A protein surface that mixes acidic side chains, exposed backbone and nonpolar patches poses a chemical problem: a binder must cover the greasy parts while giving new partners to the polar groups it takes away from water. The target here, a bacterial SRPBCC family protein, presents such a surface to a nanobody. Every structure and binding outcome below is computed, not measured.

Target sequence: MLTKQPIAKKLNVSADVVWKVVRNIGRLDVWFPIIETCRVEGEGAGALRYMTVAGGGEIRDTIEEIDDVTMRLTYLRPLSPFPVTYYKGTVEVFKSYDGLAIVVWTIDFESEPEDAASVAELVRSAISDGIDGMERDLRGA

Starting nanobody: QLQLVESGGGLVQAGGSMRLSCAASRNVLILTIGWHRQAPGKQRELVAKIFSHSAKYADSVKGRFTISRDNTKNTVYLQMNSLKVEDTAVYYCAAEVDTFGRFYWGQGTQVTVSS

This is the structural model for those sequences.
């Protein structure tokens, strides 16, 4: 079953500043609450990101695209503790009319039908907290 | 690092009930936690697992065993009812680290079902 779970938030931080954080793929452990460790091999598209999460789960991402013109980053997650067979993240930063950021973070995943609602809820909660954590870090919490 | 501690095993008469507990040292809400068992001379097999609210069971235990979790105590339970002699095994709590079958394992607890 293919599921799309978008999360959108407006931040009280400029879009350009938010994009600099989003494109810096190796610092999620600084601002994303459930990420405990984060390291990266390589740069840009094709980079591998290795993370641990609260509770000891492990995540491996492949960065697919970083587009500075459209402020869009995509990644695949071939290894995670989630009961999914496919997982793609898309992070987009938009400028609001006032120059502040709108972050749209979309997860596309494939799972058994009975797992879809649980994965979507977990993803929504974690990313919502993640975007809030990004804003707190940028504003000096 | 995650630590898992099982409790609740022992000797029980066939037809009886027993509840196993698995206490996690950290919050495991985002992980799949399961019970596996290994009878003498057999491979370790999955008994039940839970991710969030989704529980899955081996066919041999469906309707008799219930897995549940108490997130306020970071604890996962296996309620075993209508026990049979063939349920005799060492029962292990496991946390799935990733989708390729890597696990953190507890030390195991013996369950012995006598006729």
């Amino acid at each position: 079953m293919l599921t799309k779970q978008p999360i959108a938030k407006k931040l009280n931080v400029s879009a350009d500043v938010v994009w600099k954080v989003v494109r810096n793929i190796g610092r999620l452990d600084v601002w994303f609450p459930i990420i405990e460790t984060c390291r990266v091999e390589g740069e840009g598209a094709g980079a591998l990101r290795y993370m641990t999460v609260a509770g000891g789960g492990e995540i491996r991402d492949t960065i697919e695209e970083i587009d500075d013109v459209t402020m869009r980053l995509t990644y695949l997650r071939p290894l995670s503790p989630f009961p999914v067979t496919y997982y793609k993240g898309t992070v987009e930063v938009f400028k609001s009319y006032d120059g502040l950021a709108i972050v749209v973070w979309t997860i596309d995943f494939e799972s058994e039908p009975e797992d879809a609602a649980s994965v979507a809820e977990l993803v929504r909660s974690a990313i919502s907290d993640g975007i809030d954590g990004m804003e707190r870090d940028l504003r000096g919490a | 690092q995650l630590q898992l501690v099982e409790s609740g095993g022992g000797l029980v008469q066939a037809g009886g009930s027993m509840r196993l507990s698995c206490a996690a040292s950290r919050n495991v809400l985002i992980l799949t936690i399961g019970w596996h068992r290994q009878a003498p001379g057999k491979q370790r097999e999955l008994v039940a697992k839970i991710f969030s609210h989704s529980a899955k069971y081996a066919d041999s235990v469906k309707g008799r065993f219930t897995i549940s979790r108490d997130n306020t105590k970071n604890t996962v339970y296996l309620q075993m009812n209508s026990l049979k002699v063939e349920d005799t095994a060492v029962y292990y709590c496991a946390a799935e680290v990733d989708t390729f079958g890597r696990f953190y394992w507890g030390q195991g607890t013996q369950v012995t079902v006598s006729s």

Residues are numbered sequentially along each chain, not by an antibody scheme. In the starting model, the binder's CDR1 lies near target Glu36 and Pro81, CDR2 meets the helix carrying Glu114 to Leu122, and CDR3 pairs with the backbones of Glu58 and Ser80. This design begins as the running best.

## Variant 1: Arg26→Met

With Arg26→Met, predicted target binding is diminished. Binder Arg26 forms a salt bridge with target Glu36, which neutral methionine cannot do. That loss is a plausible cause, although the variant cannot be placed reliably on the target. Arg26 stays.

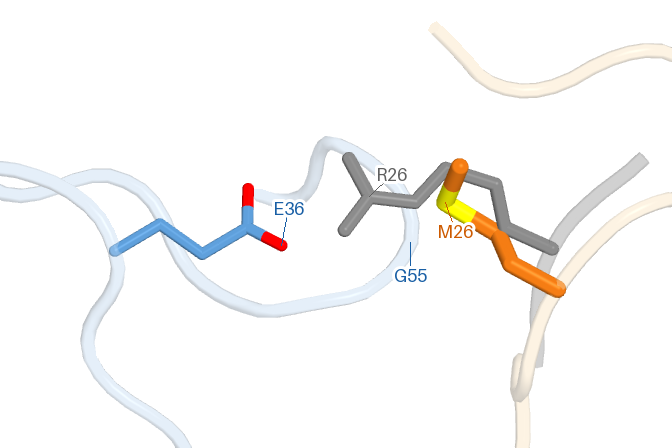
Arg26→Met near target Glu36 and Gly55, with the old side chain in gray, the new one in orange and target residues in blue. These views use one predicted model apiece and draw its polar contacts as dashes; the description keeps to bonds found in a majority of the models.

## Variant 2: Val28→Ile and Val97→Ala

Under Val28→Ile and Val97→Ala, modelled binding is essentially unaffected. Binder position 28 gives up a glancing contact with target Gly55. Ala97 no longer rests against target Glu58 but keeps the backbone hydrogen bond to it. Elsewhere, binder Ile30 reaches target Pro81 and binder Tyr104 bonds to the target's Gly56 backbone. Neither substitution is kept.

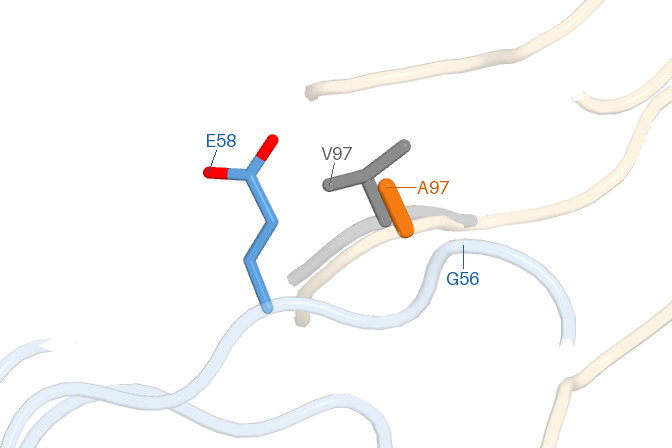
Val97→Ala beside target Gly56 and Glu58.

## Variant 3: Thr32→Val

If Thr32→Val were made, binding would probably be compromised. Binder Thr32 only grazes target Pro81, and the variant gives no dependable complex, so the contacts do not explain the result. Valine is similar in shape but lacks the hydroxyl, which may help organize the loop. Thr32 stays.

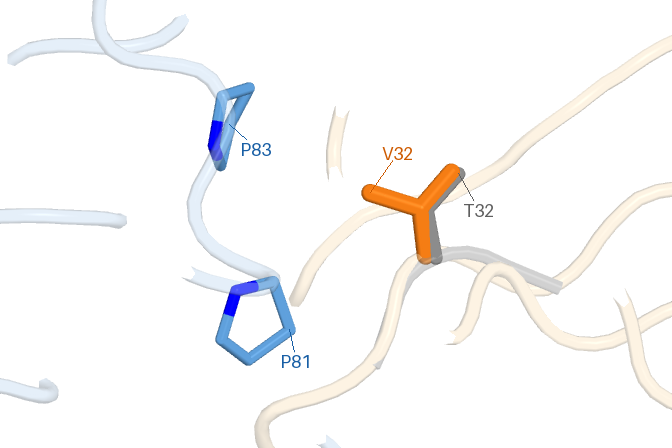
Thr32→Val near target Pro81 and Pro83.

## Variant 4: Thr99→Tyr

The Thr99→Tyr variant looks, in the prediction, like a worse binder than the running best. Binder Thr99 pairs backbone to backbone with target Ser80. An aromatic ring may be too bulky for so close an approach, but the variant's position on the target is uncertain. It is set aside.

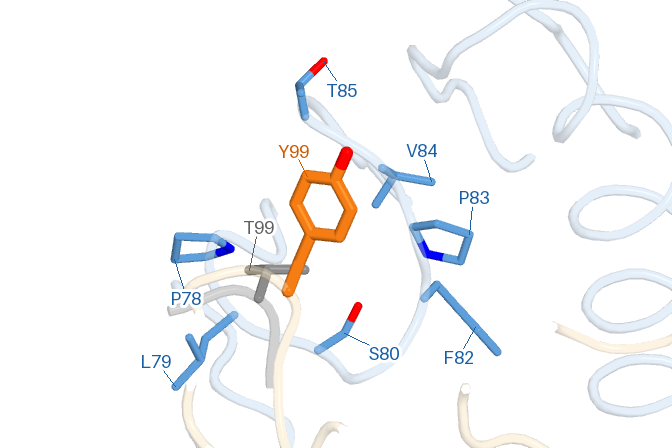
Thr99→Tyr beside target Leu79, Ser80, Phe82 and Val84.

## Variant 5: Arg26→Tyr and Leu31→Ile

Swapping in Arg26→Tyr and Leu31→Ile is expected to leave the nanobody a far weaker binder. The pair removes the charge facing target Glu36 and reshapes the side chain lying on target Pro81. No trustworthy arrangement emerges, and this variant cannot separate the two effects. Both are dropped.

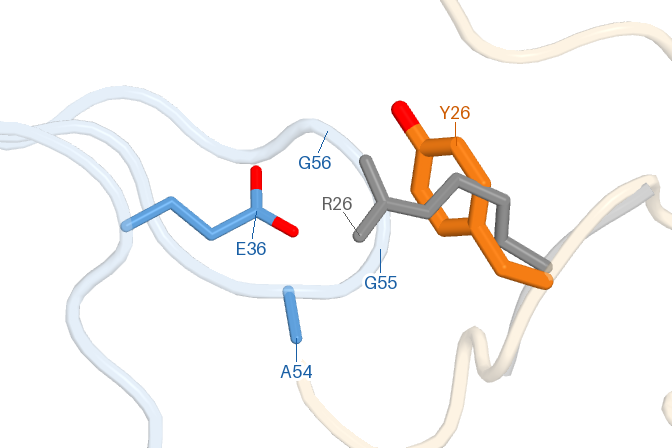
Arg26→Tyr near target Glu36, Ala54, Gly55 and Gly56.

## Variant 6: Thr99→Asn

In terms of predicted binding, Thr99→Asn is an improvement over the running best. The backbone pairing with target Ser80 survives, and the new side chain adds hydrogen bonds to the backbones of target Ser80 and Val84. A compact amide can both donate and accept, which probably suits this loop better than threonine's short reach or tyrosine's bulk. Asn99 is carried forward.

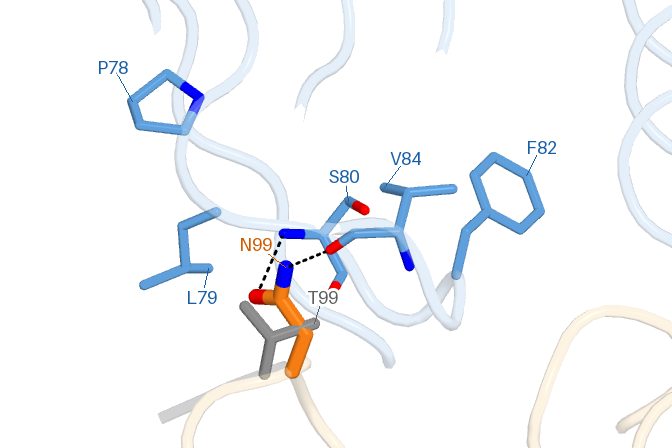
Thr99→Asn beside target Leu79, Ser80 and Val84.

## Variant 7: Phe100→Val

With Phe100→Val, computed target binding is preserved. Both side chains lean on target Leu79, suggesting that this contact does not need an aromatic ring. The running best keeps Phe100.

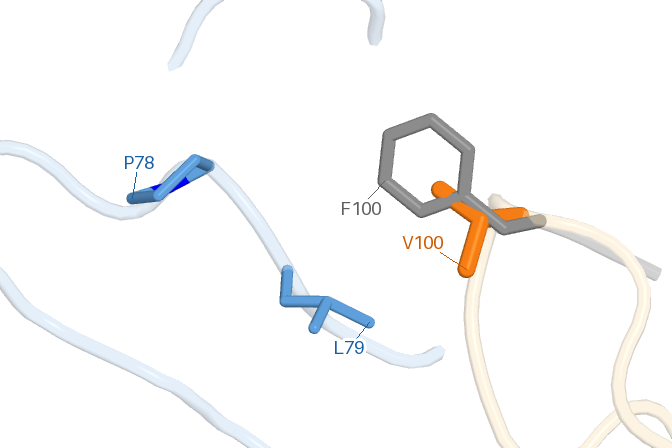
Phe100→Val next to target Pro78 and Leu79.

## Variant 8: Leu31→Tyr and Tyr104→Ser

Under Leu31→Tyr and Tyr104→Ser, predicted binding is about the same. Binder Tyr31 keeps leucine's contacts with target Gly55 and Pro81 and adds hydrogen bonds to the backbones of Ala54 and Gly57. The small Ser104, however, loses the binder's hold on target Gly56. These changes and several shifts elsewhere may cancel out. Neither substitution is adopted.

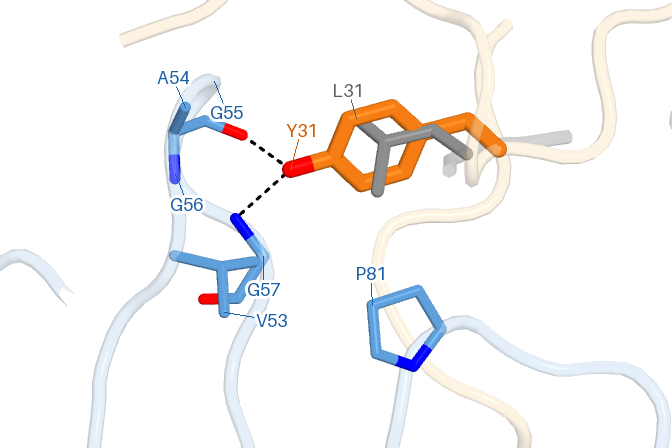
Leu31→Tyr among target Ala54, Gly55, Gly57 and Pro81.

## Variant 9: Arg26→Thr and Phe51→Tyr

If Arg26→Thr and Phe51→Tyr were made, binding would be expected to suffer severely. Threonine cannot keep the salt bridge to target Glu36. Binder Phe51 sits among target Phe82, Pro83, Ser118, Val119 and Leu122, a mostly nonpolar patch where burying a hydroxyl could be costly. The variant has no reliable docked structure, and either change could be responsible. Both are discarded.

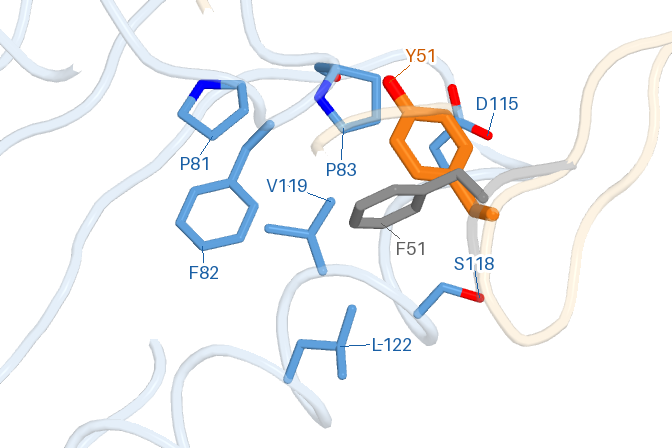
Phe51→Tyr, laid onto the earlier design's pose, with target Phe82, Pro83, Ser118, Val119 and Leu122.

## Variant 10: Ile30→Phe

The Ile30→Phe variant is modelled as a better binder than the running best. Isoleucine touches target Val53, whereas phenylalanine settles against target Ile34, Phe82, Leu122 and Ala126. The larger ring spans the space between the target's loops and helix, and probably gains by burying more nonpolar surface. Phe30 joins Asn99 in the running best.

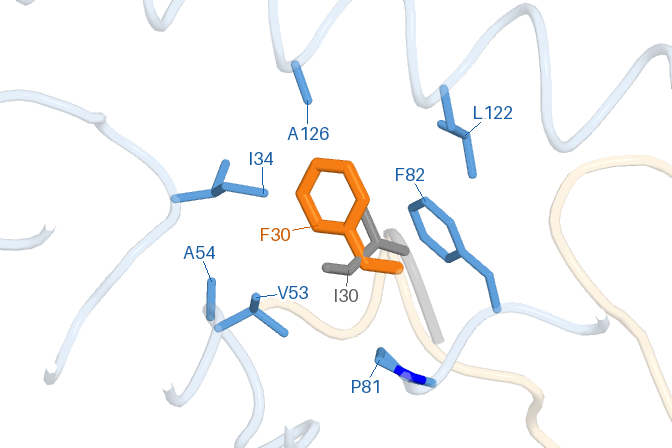
Ile30→Phe among target Ile34, Val53, Phe82, Leu122 and Ala126.

## Variant 11: Leu29→Arg and Phe100→Arg

Swapping in Leu29→Arg and Phe100→Arg is predicted to make the nanobody a stronger binder. Binder Arg29 only brushes target Leu122 and Ser125, where leucine lay firmly on Leu122. Binder Arg100 still covers target Leu79 and adds a hydrogen bond to the Pro78 backbone, despite the nearby positive charge of target Arg60. Binder Asn99 and Tyr104 also gain contacts.

The new bonds may help, as may extra positive charge facing a generally acidic site, but neither arginine can be credited alone. Both are carried forward.

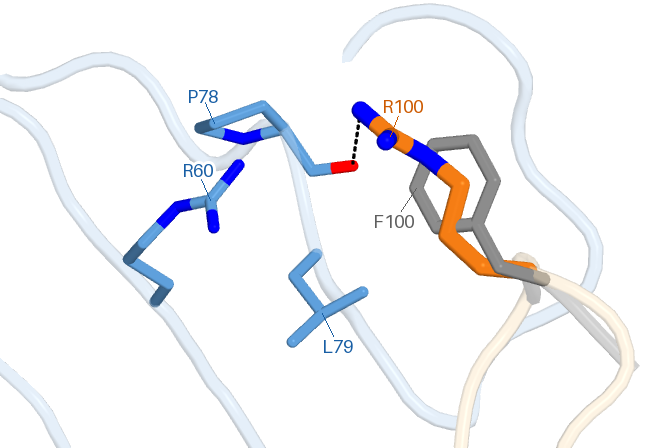
Phe100→Arg near target Arg60, Pro78 and Leu79.

## Variant 12: Leu31→Ser and Phe51→Val

In terms of computed binding, Leu31→Ser with Phe51→Val is a step backward from the running best. Binder Ser31 trades contact with target Pro81 for a hydrogen bond to the Gly55 backbone. Binder Val51 still meets target Pro83 and Ser118 but falls short of Phe82, Val119 and Leu122. New polar contacts, including a salt bridge from binder Arg29 to target Asp129, apparently do not repay the lost nonpolar burial. The pair is not kept.

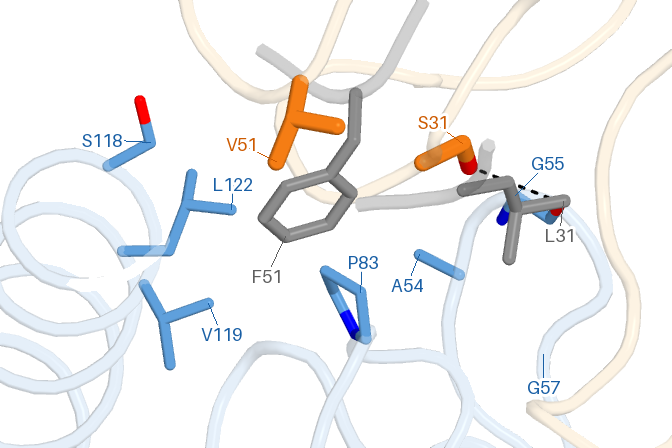
Phe51→Val and Leu31→Ser with target Gly55, Pro83, Ser118, Val119 and Leu122.

## Variant 13: Arg26→Tyr

With Arg26→Tyr alone, predicted target binding is greatly diminished. The ring lies against target Gly55, but the salt bridge with Glu36 is gone, and binder Asn99 and Tyr104 lose contacts too. Methionine, threonine and tyrosine at position 26 all appear in poorer variants, which points to the charge pair as an anchor. Arg26 stays.

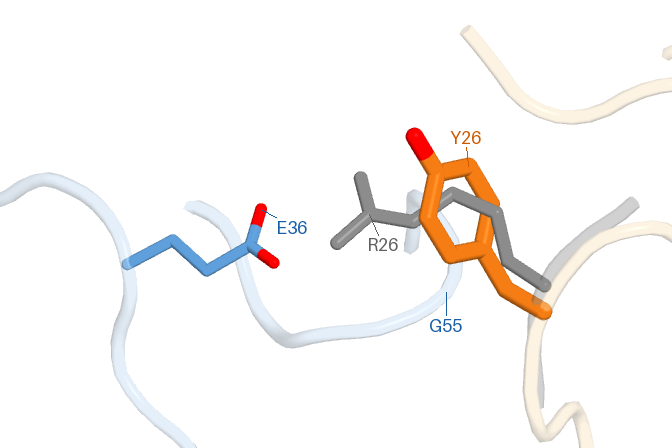
Arg26→Tyr beside target Glu36 and Gly55.

## Variant 14: Val28→Leu

Under Val28→Leu, modelled binding is worse. Valine's faint contact with target Gly55 disappears, and binder Asn99 sits less snugly on target Ser80, but these changes explain little. Isoleucine was tolerated in variant 2, alongside another substitution, so the loop may prefer a β-branched residue here. Val28 is retained.

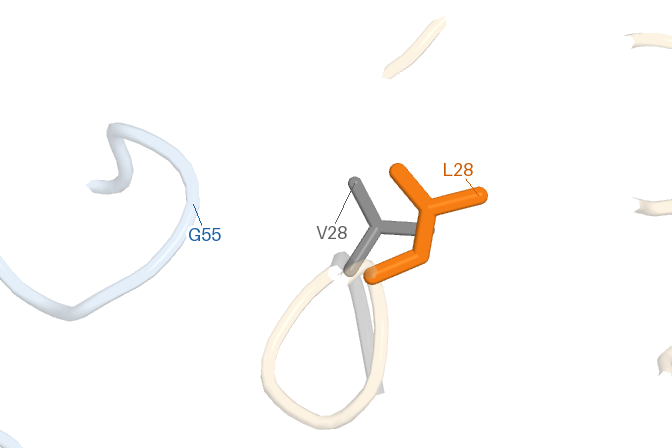
Val28→Leu near target Gly55.

## Variant 15: Ile33→Met

If Ile33→Met were made, predicted binding would be virtually untouched. Neither side chain makes a lasting contact with the target, and the binder seems to accommodate either. The running best is unchanged.

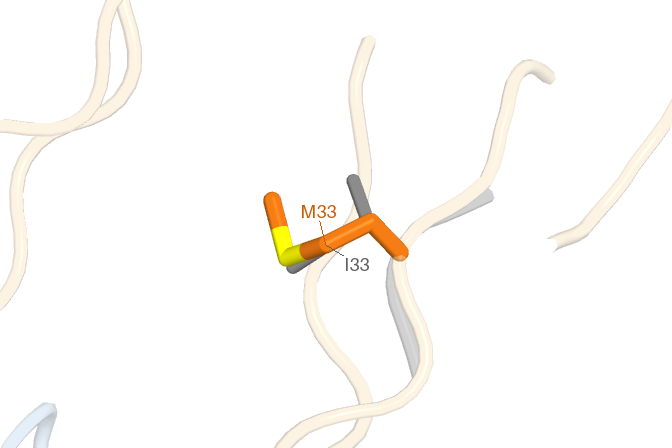
Ile33→Met, with no target residue close enough to draw.

## Variant 16: Val97→Ala

The Val97→Ala variant looks, by computation, like neither a better nor a worse binder than the running best. As in variant 2, side-chain contact with target Glu58 goes while the backbone hydrogen bond remains, suggesting that this position works mainly through its backbone. Val97 stays.

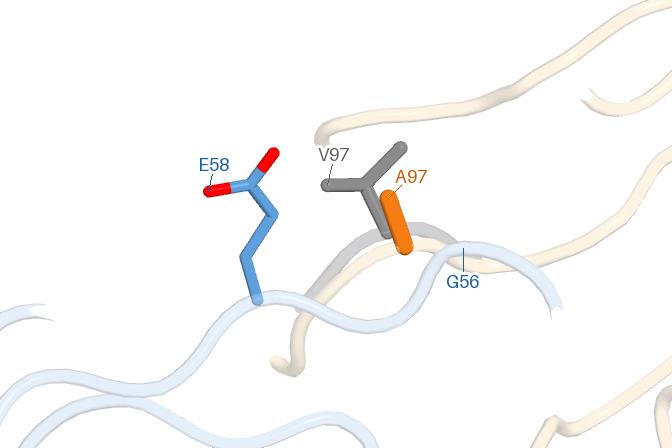
Val97→Ala with target Gly56 and Glu58.

## The final design

The best design overall carries Leu29→Arg, Ile30→Phe, Thr99→Asn and Phe100→Arg. It is predicted to bind far better than the start, and its interface is modelled with confidence.

Final nanobody: QLQLVESGGGLVQAGGSMRLSCAASRNVRFLTIGWHRQAPGKQRELVAKIFSHSAKYADSVKGRFTISRDNTKNTVYLQMNSLKVEDTAVYYCAAEVDNRGRFYWGQGTQVTVSS

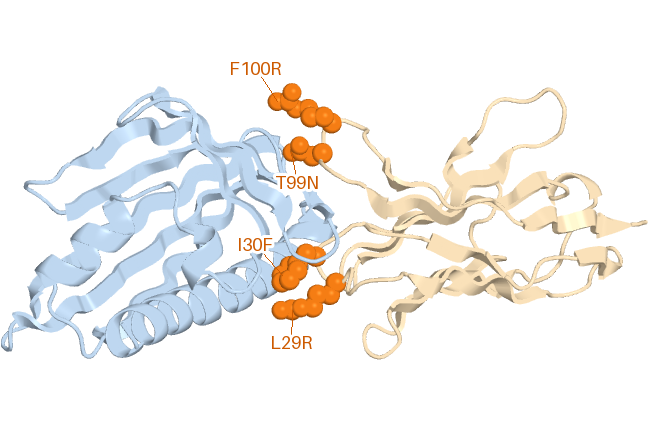
The whole final complex, with the target in pale blue, the binder in pale orange and the side chains that differ from the start as orange spheres.

## What this target wants

The predictions favor a nonpolar center, with binder Phe30 and Phe51 both covering target Phe82 and Leu122. Around it, positive side chains meet the target's acids, most clearly binder Arg26 opposite Glu36. Binder Lys56 pairs with target Glu114 and Asp115, and binder Arg102 with target Glu58, though neither is tested by substitution.

Along the target's exposed backbone, the models favor a small amide at binder position 99 and main-chain pairing at 97, where valine or alanine serves. Position 100 accepts varied side chains that cover target Leu79, and arginines at 29 and 100 are favored as a pair.

The predictions argue against removing the charge at binder position 26, placing a bulky ring at 99, or shrinking 31 and 51 together. They also disfavor Val28→Leu and Thr32→Val, conservative changes at CDR1 positions that hardly meet the target.